Student: The target is a bacterial DUF3990 domain-containing protein, with this sequence: MQIFHGSTQIVEHPEVRVSKYNKDFYFGFYCTSIEQQAIRWATRFGEGFVNVHDYKEDPSLNILRFEKMTDEWLDFIVACRQGVKHDYDVTTHQICFSTQNAISSLTFVTAREVHD

The starting minibinder is: GVDVAYKDLSHLRSLVEEIKALSSDPSLDELQDKLAALFKLEDDFKYNVAEVEKSASDEERKEIERIIKEFMTILYSEQRKLVKAIEKLQ

A model of the two together, with the target as the first chain:
């Protein structure tokens, strides 16, 4: 399936950067399955780019899916922000955040899936 | 100083008031925008506290710990309230 990443630059080989601070889904490259969200993010300050990646599920990967913002989803996000380690390779959900706070992705692809 | 951490706590309380002021039937977008604002404010707070702690005295560290506990208690409560409201609309 196609996943989209909005940026001010063309990204041909997405990379994950290890951060000192934990984020919603631990370490990862943050994407969305909704092209309009990526476009909205990329163009919020003028012209931008939407990077299109062909994501194909790998049955060898440990995948966690959230389809909605639920208590279970929030528990997972809070645990990740507290630095609780998990063993999932891919975490996905169909969730929109406001672009005003720099997070609008519904699909999260972990370092293992994107790093190749 | 510690003033930065208090400023962030005040900002969180202001955001709580904005959430309370949402209409009786807020849109999914409005709720999600507030939830995103809460996550961003958490990021800002953690960064600011880490910077202040680099040069904090023992007394300042104790005060920062109290502020952290209050901030996180309020934050987690508001995040949960928003997620419950969002869940009903999804």
């Amino acid at each position: 399936m196609q996943i989209f990443h909005g940026s001010t630059q063309i990204v041909e080989h997405p990379e994950v950067r290890v951060s000192k601070y934990n984020k919603d889904f631990y370490f990862g490259f943050y994407c969305t399955s909704i092209e309009q969200q990526a476009i909205r993010w990329a163009t919020r300050f003028g012209e931008g780019f939407v990077n299109v990646h062909d994501y194909k599920e790998d049955p060898s990967l440990n995948i966690l899916r959230f389809e909605k913002m639920t208590d279970e989803w929030l528990d997972f996000i809070v645990a990740c922000r507290q630095g609780v380690k998990h063993d999932y390779d891919v975490t996905t959900h169909q969730i929109c955040f406001s672009t005003q706070n720099a997070i609008s992705s519904l699909t999260f692809v972990t370092a293992r899936e994107v790093h190749d | 100083g510690v003033d930065v951490a208090y400023k962030d706590l005040s900002h969180l309380r202001s955001l709580v008031e904005e959430i309370k002021a949402l209409s009786s039937d807020p849109s999914l977008d409005e709720l999600q925008d507030k939830l995103a604002a809460l996550f961003k404010l958490e990021d800002d707070f953690k960064y600011n506290v880490a910077e202040v702690e680099k040069s904090a005295s023992d007394e300042e560290r104790k005060e920062i710990e109290r502020i952290i506990k209050e901030f996180m208690t309020i934050l987690y409560s508001e995040q949960r309230k928003l997620v419950k409201a969002i869940e009903k609309l999804q």

Tutor: Every structure and binding outcome here comes from prediction, and nothing is measured.

Student: What does the replacement R80->E do?

Tutor: The modelled interaction gets weaker. R80, on the binder's third helix, forms salt bridges with target D71 and D75, hydrogen-bonds to the D71 backbone and lies against L74. The mutant has no reliable placement, plausibly because glutamate repels those aspartates. The starting design remains the running best.

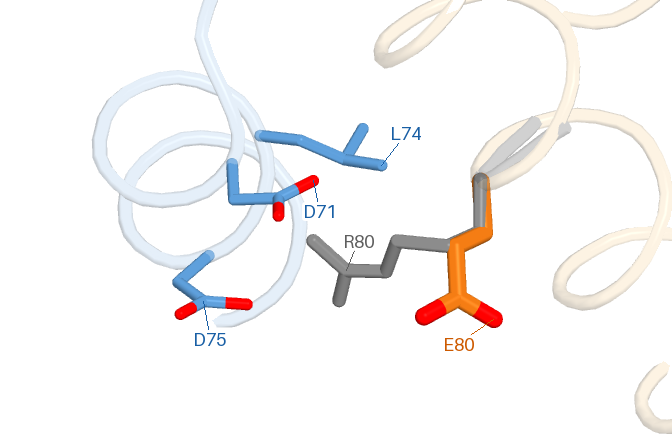
R80->E overlaid on the earlier pose near target D71, L74 and D75, with the old side chain gray, the new one orange and target residues blue. The close-ups each come from a single predicted structure, whose polar contacts are dashed; the discussion ignores those that don't recur across predictions.

Student: How about A36->D, K40->F and T73->S together?

Tutor: The modelled interaction gets stronger, and this mutant becomes the running best. The binder shifts, and on its second helix F40 meets target W41, where lysine only grazed the target. Binder D36, unlike the alanine, brushes target Q37 and Q94, while position 73 still has no steady partner. Aromatic packing may help, but the replacements share the credit.

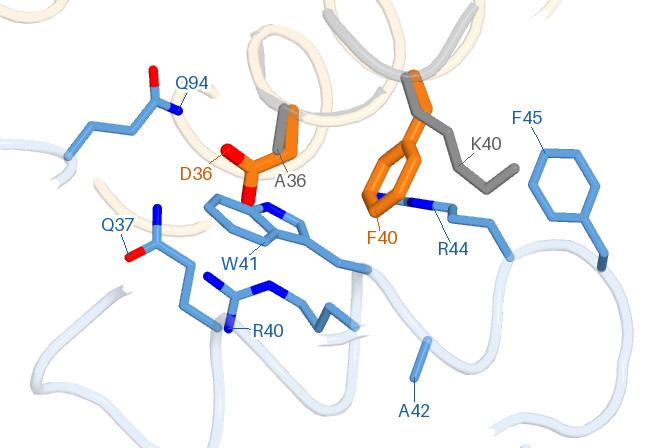
K40->F and A36->D with target Q37, R40, W41 and Q94.

Student: And Q32->K, Y76->F and Q79->E?

Tutor: They weaken the modelled interaction and are dropped. Binder K32 stays against target M69 and adds a hydrogen bond to Q94, while binder F76 keeps target V78 but loses Q82. Binder E79, still beside target L74, pairs with R81. However, the pose moves, and binder D33 and D43 lose their salt bridges to target R40 and R81, which may outweigh the gains.

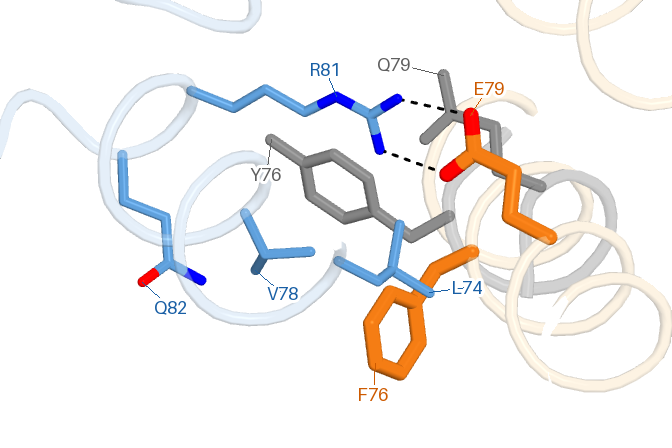
Q79->E and Y76->F with target L74, V78, R81 and Q82.

Student: What happens with D44->T, V83->N and E87->R?

Tutor: The modelled interaction gets much weaker, so the running best stands. Binder D44 has no steady contact beforehand, V83 nestles among target T70, W73 and L74, and E87 touches target T70 near acidic D71 and E72. The mutant's position is uncertain. Polar asparagine may suit the valine's greasy site poorly, though the cause is not isolated.

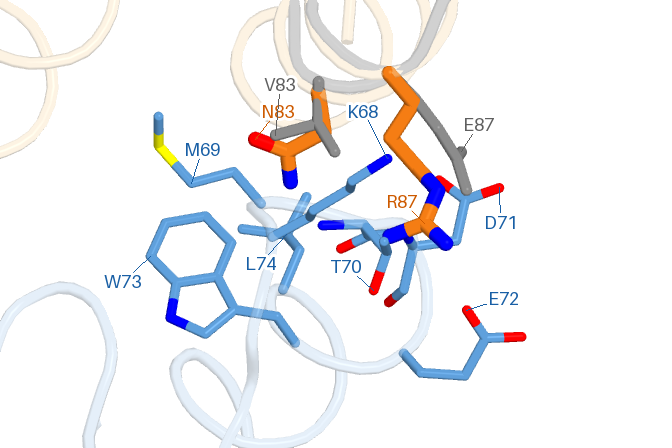
V83->N and E87->R overlaid on the earlier pose near target T70, D71, E72, W73 and L74.

Student: What about Y76->H alone?

Tutor: The modelled interaction is about unchanged, and tyrosine stays. On the third helix, the smaller ring keeps target V78 and lets go of Q82 as the pose shifts, suggesting that the Q82 contact is dispensable.

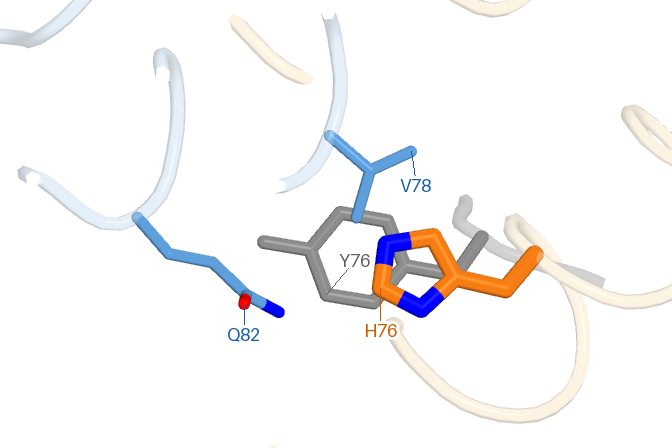
Y76->H with target V78 and Q82.

Student: How does F39->Y fare?

Tutor: It makes the modelled interaction much weaker, and phenylalanine is retained. Both rings sit on the second helix against target W73, I77 and R81, so the contacts don't explain the drop. Perhaps the added hydroxyl is crowded or buried without a hydrogen-bond partner.

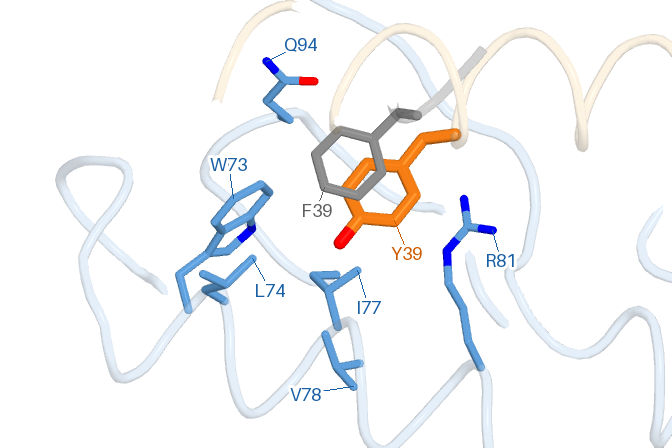
F39->Y with target W73, I77 and R81.

Student: Suppose we combine D44->E, Q79->F and E87->T?

Tutor: The modelled interaction weakens sharply, and none is kept. In the running best, binder Q79 rests on target L74, E87 rests on target T70, and D44 lacks a steady partner. The mutant cannot be placed reliably, so its contacts offer no explanation. Both mutants altering binder positions 44 and 87 fare badly, but each carries another replacement too.

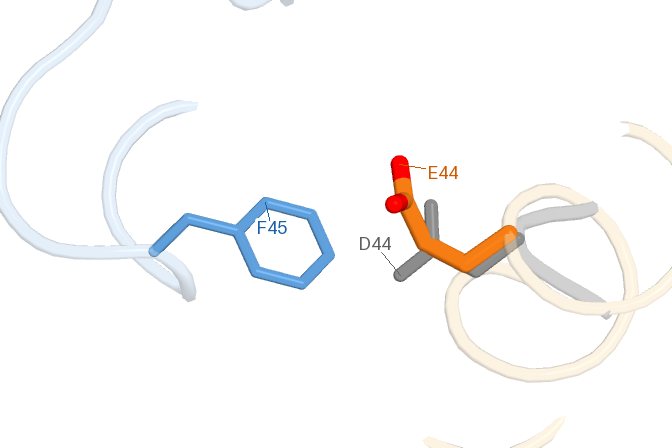
D44->E overlaid on the earlier pose near target F45.

Student: What does L35->Q do?

Tutor: The modelled interaction gets weaker, so leucine stays. On the second helix it lies against target W73. Glutamine reaches both W73 and M69, but a polar amide probably suits these hydrophobic neighbours less well. Binder D43 also loses its salt bridge to target R81, although hydrogen bonds appear elsewhere.

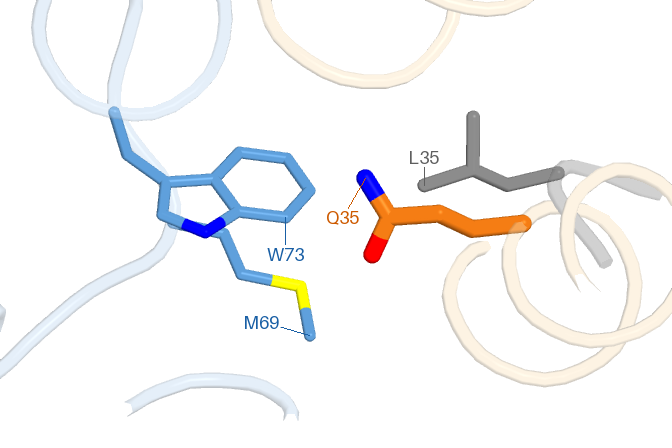
L35->Q with target M69 and W73.

Student: And L35->A with E42->D and K46->L?

Tutor: That gives a much weaker modelled interaction, leaving the running best as it is. Binder A35 touches target M69 instead of W73. Binder D42 keeps the salt bridge to target R81 but no longer lies along it, and binder position 46 trades target F25 for glancing contact with N22 and R81. The pose shifts, and binder D33, D43 and K84 lose salt bridges. Shorter side chains may fit less snugly, though the blame can't be divided.

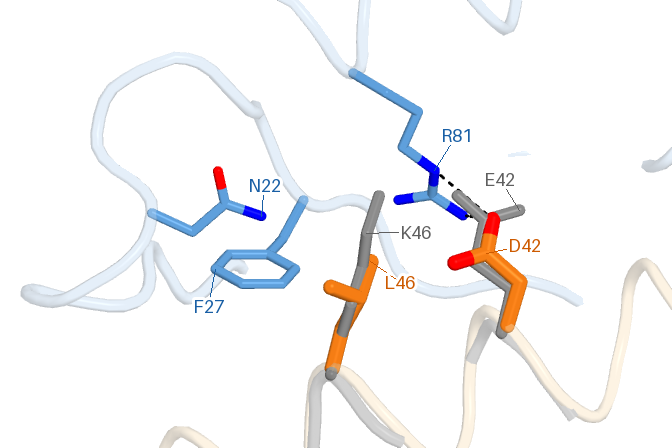
K46->L and E42->D with target N22, F27 and R81.

Student: What comes of D33->R?

Tutor: A weaker modelled interaction, so we keep aspartate. From the second helix it forms salt bridges with target R40 and R44. Arginine only skims R40, and the binder moves, consistent with this basic patch preferring an acid.

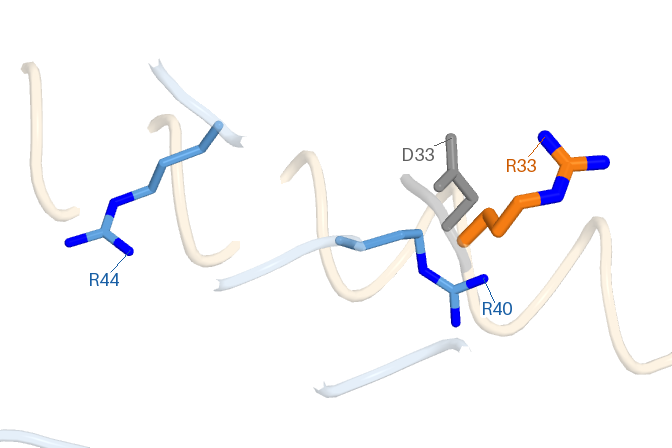
D33->R with target R40 and R44.

Student: How about H11->R?

Tutor: This strengthens the modelled interaction and becomes the running best. Histidine, on the first helix, has no steady contact, whereas arginine reaches target F45. Its long side chain and flat, charged tip can suit an aromatic face. Binder R61 also gains a hydrogen bond to target Y21, so the benefit may be partly indirect.

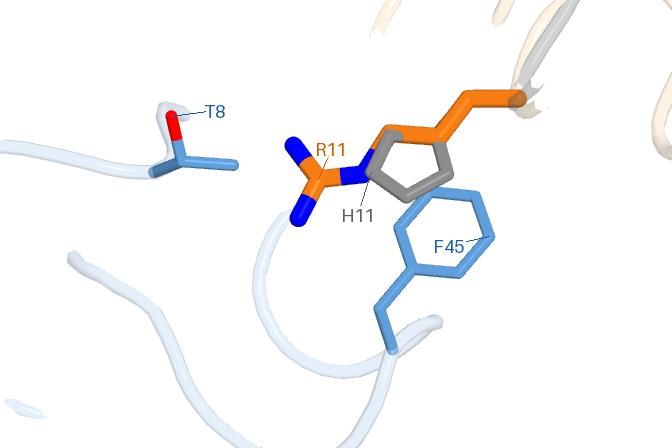
H11->R with target T8 and F45.

Student: What does D33->N do?

Tutor: The modelled interaction gets weaker, and D33 stays. The salt bridge to target R40 becomes a hydrogen bond. As the pose shifts, binder R11 leaves target F45, and binder E18 loses its salt bridge to target R44. Asparagine is nearly the same size as aspartate, so the charge seems to matter.

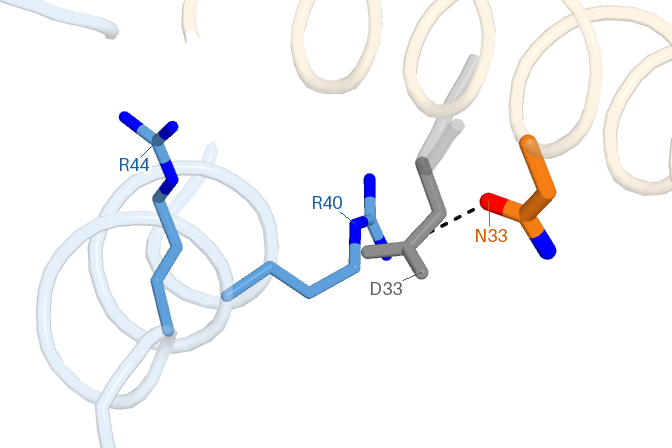
D33->N with target R40 and R44.

Student: And F40->A?

Tutor: Here the modelled interaction weakens, so F40 remains. In the running best, this ring is surrounded by target H5, G6, Y30, A38 and W41. Alanine keeps only W41, and binder D36, F39 and D43 lose contacts with target Y30. The ring appears to fill a pocket and steady its neighbours.

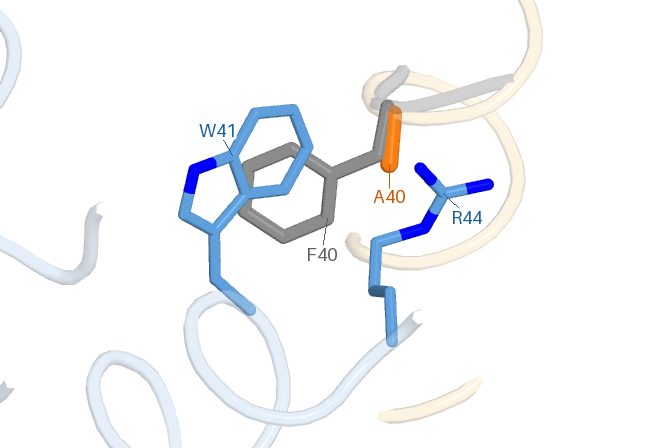
F40->A with target W41 and R44.

Student: What happens with K34->Y?

Tutor: The modelled interaction gets stronger, making this mutant the running best. The lysine, on the second helix, puts a positive charge near target R44. Tyrosine hardly touches R44, so relief of repulsion is a likelier cause than direct packing. Binder L15, L35 and F39 also gain contacts with target R44, M69 and L74 respectively, though some hydrogen bonds disappear.

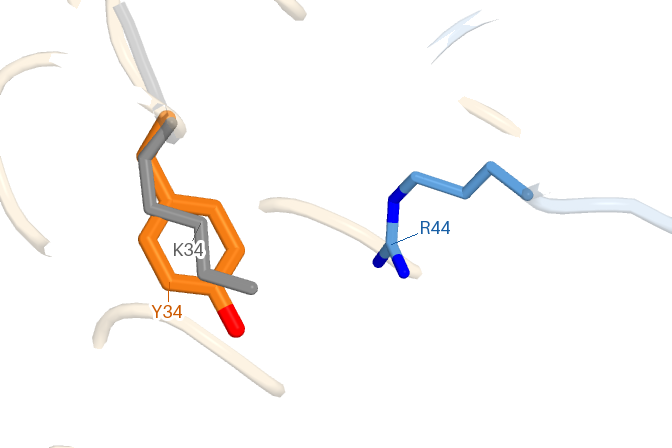
K34->Y with target R44.

Student: How does A37->D turn out?

Tutor: The modelled interaction stays about level, and alanine is kept. Both side chains touch target W41 from the second helix. Aspartate adds a salt bridge to target R40, but binder D33 loses its own, so the two acids may simply be trading a partner.

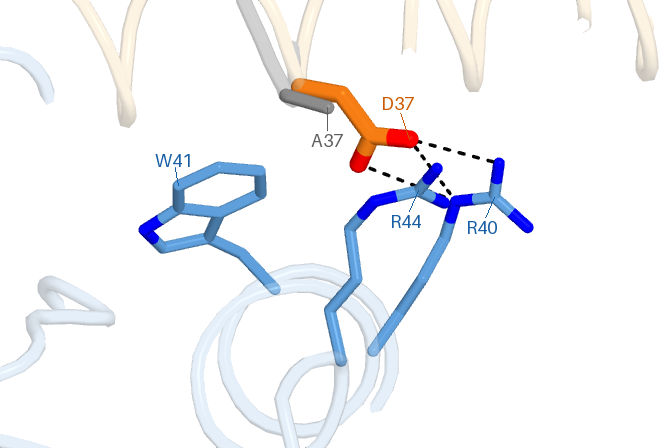
A37->D with target R40, W41 and R44.

Student: What about Q32->E, K46->Y and Y76->H?

Tutor: Together they make the modelled interaction stronger, and all enter the running best. Binder K46 lies along target F25, Y26 and F27, bonding to the Y26 backbone, but its charge is close to target R81. Tyrosine gives up Y26, keeps both phenylalanines, and leans on and hydrogen-bonds to R81. Binder position 32 still touches target M69, and position 76 still touches target V78 and Q82. Turning repulsion into a hydrogen bond is a plausible cause, but Y46 is never tested alone.

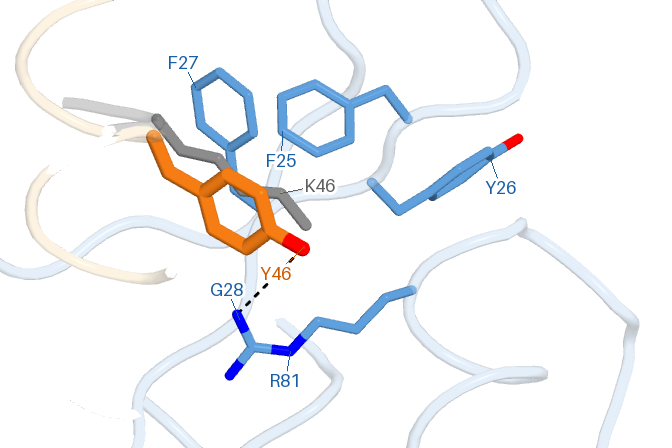
K46->Y with target F25, Y26, F27 and R81.

Student: And V83->I?

Tutor: The modelled interaction gets much weaker, so valine stays. Isoleucine keeps target T70, D71, W73 and L74 and adds M69, while binder E87 loses target T70 and binder I64 loses target Y21. The extra carbon may overfill a snug site.

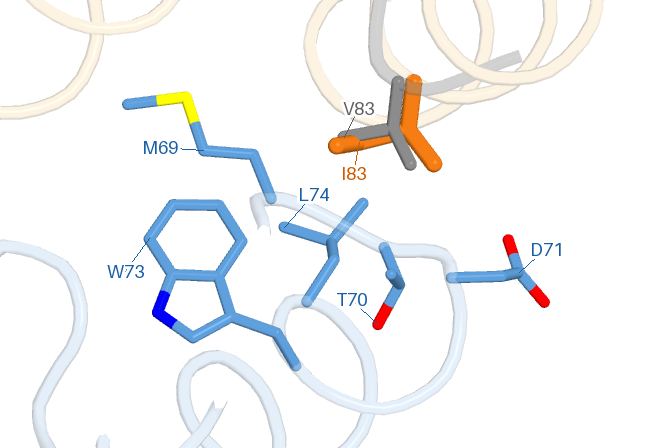
V83->I with target M69, T70, D71, W73 and L74.

Student: Which design comes out best overall?

Tutor: The one carrying H11->R, Q32->E, K34->Y, A36->D, K40->F, K46->Y, T73->S and Y76->H. Its interface is confidently predicted, and its modelled interaction is much stronger than the starting design's.

Its sequence is: GVDVAYKDLSRLRSLVEEIKALSSDPSLDELEDYLDALFFLEDDFYYNVAEVEKSASDEERKEIERIIKEFMSILHSEQRKLVKAIEKLQ

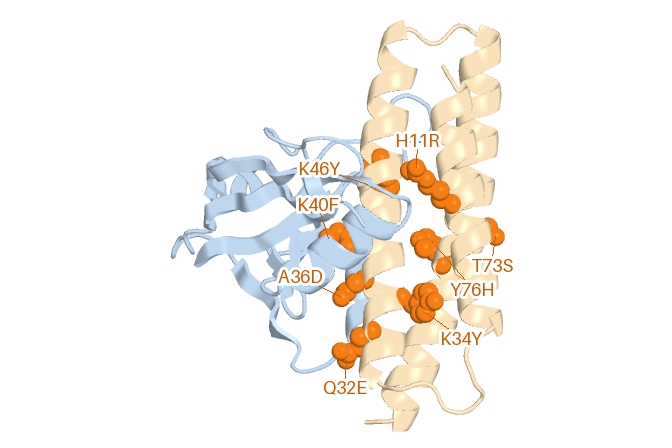
The final complex, with the target pale blue, the binder pale orange and side chains that differ from the start as orange spheres.

Student: So what does this target want from a binder?

Tutor: The predictions favor closely fitted hydrophobic side chains at the core: binder L35, F39 and V83 around target W73, and binder F40 between target Y30 and W41. Around these, they favor complementary charges, with binder R80 facing target D71 and D75, binder D33 facing target R40, and binder E42 and D43 beside target R81. They also favor binder R11 against target F45, uncharged Y34 near target R44 and, less certainly, binder Y46 between target F25, F27 and R81.

They argue against a polar side chain at binder position 35, a hydroxyl at 39, a small residue at 40, extra bulk at 83, removing the charge at 33 or reversing it at 80. An added contact or salt bridge is not enough when it displaces an existing one.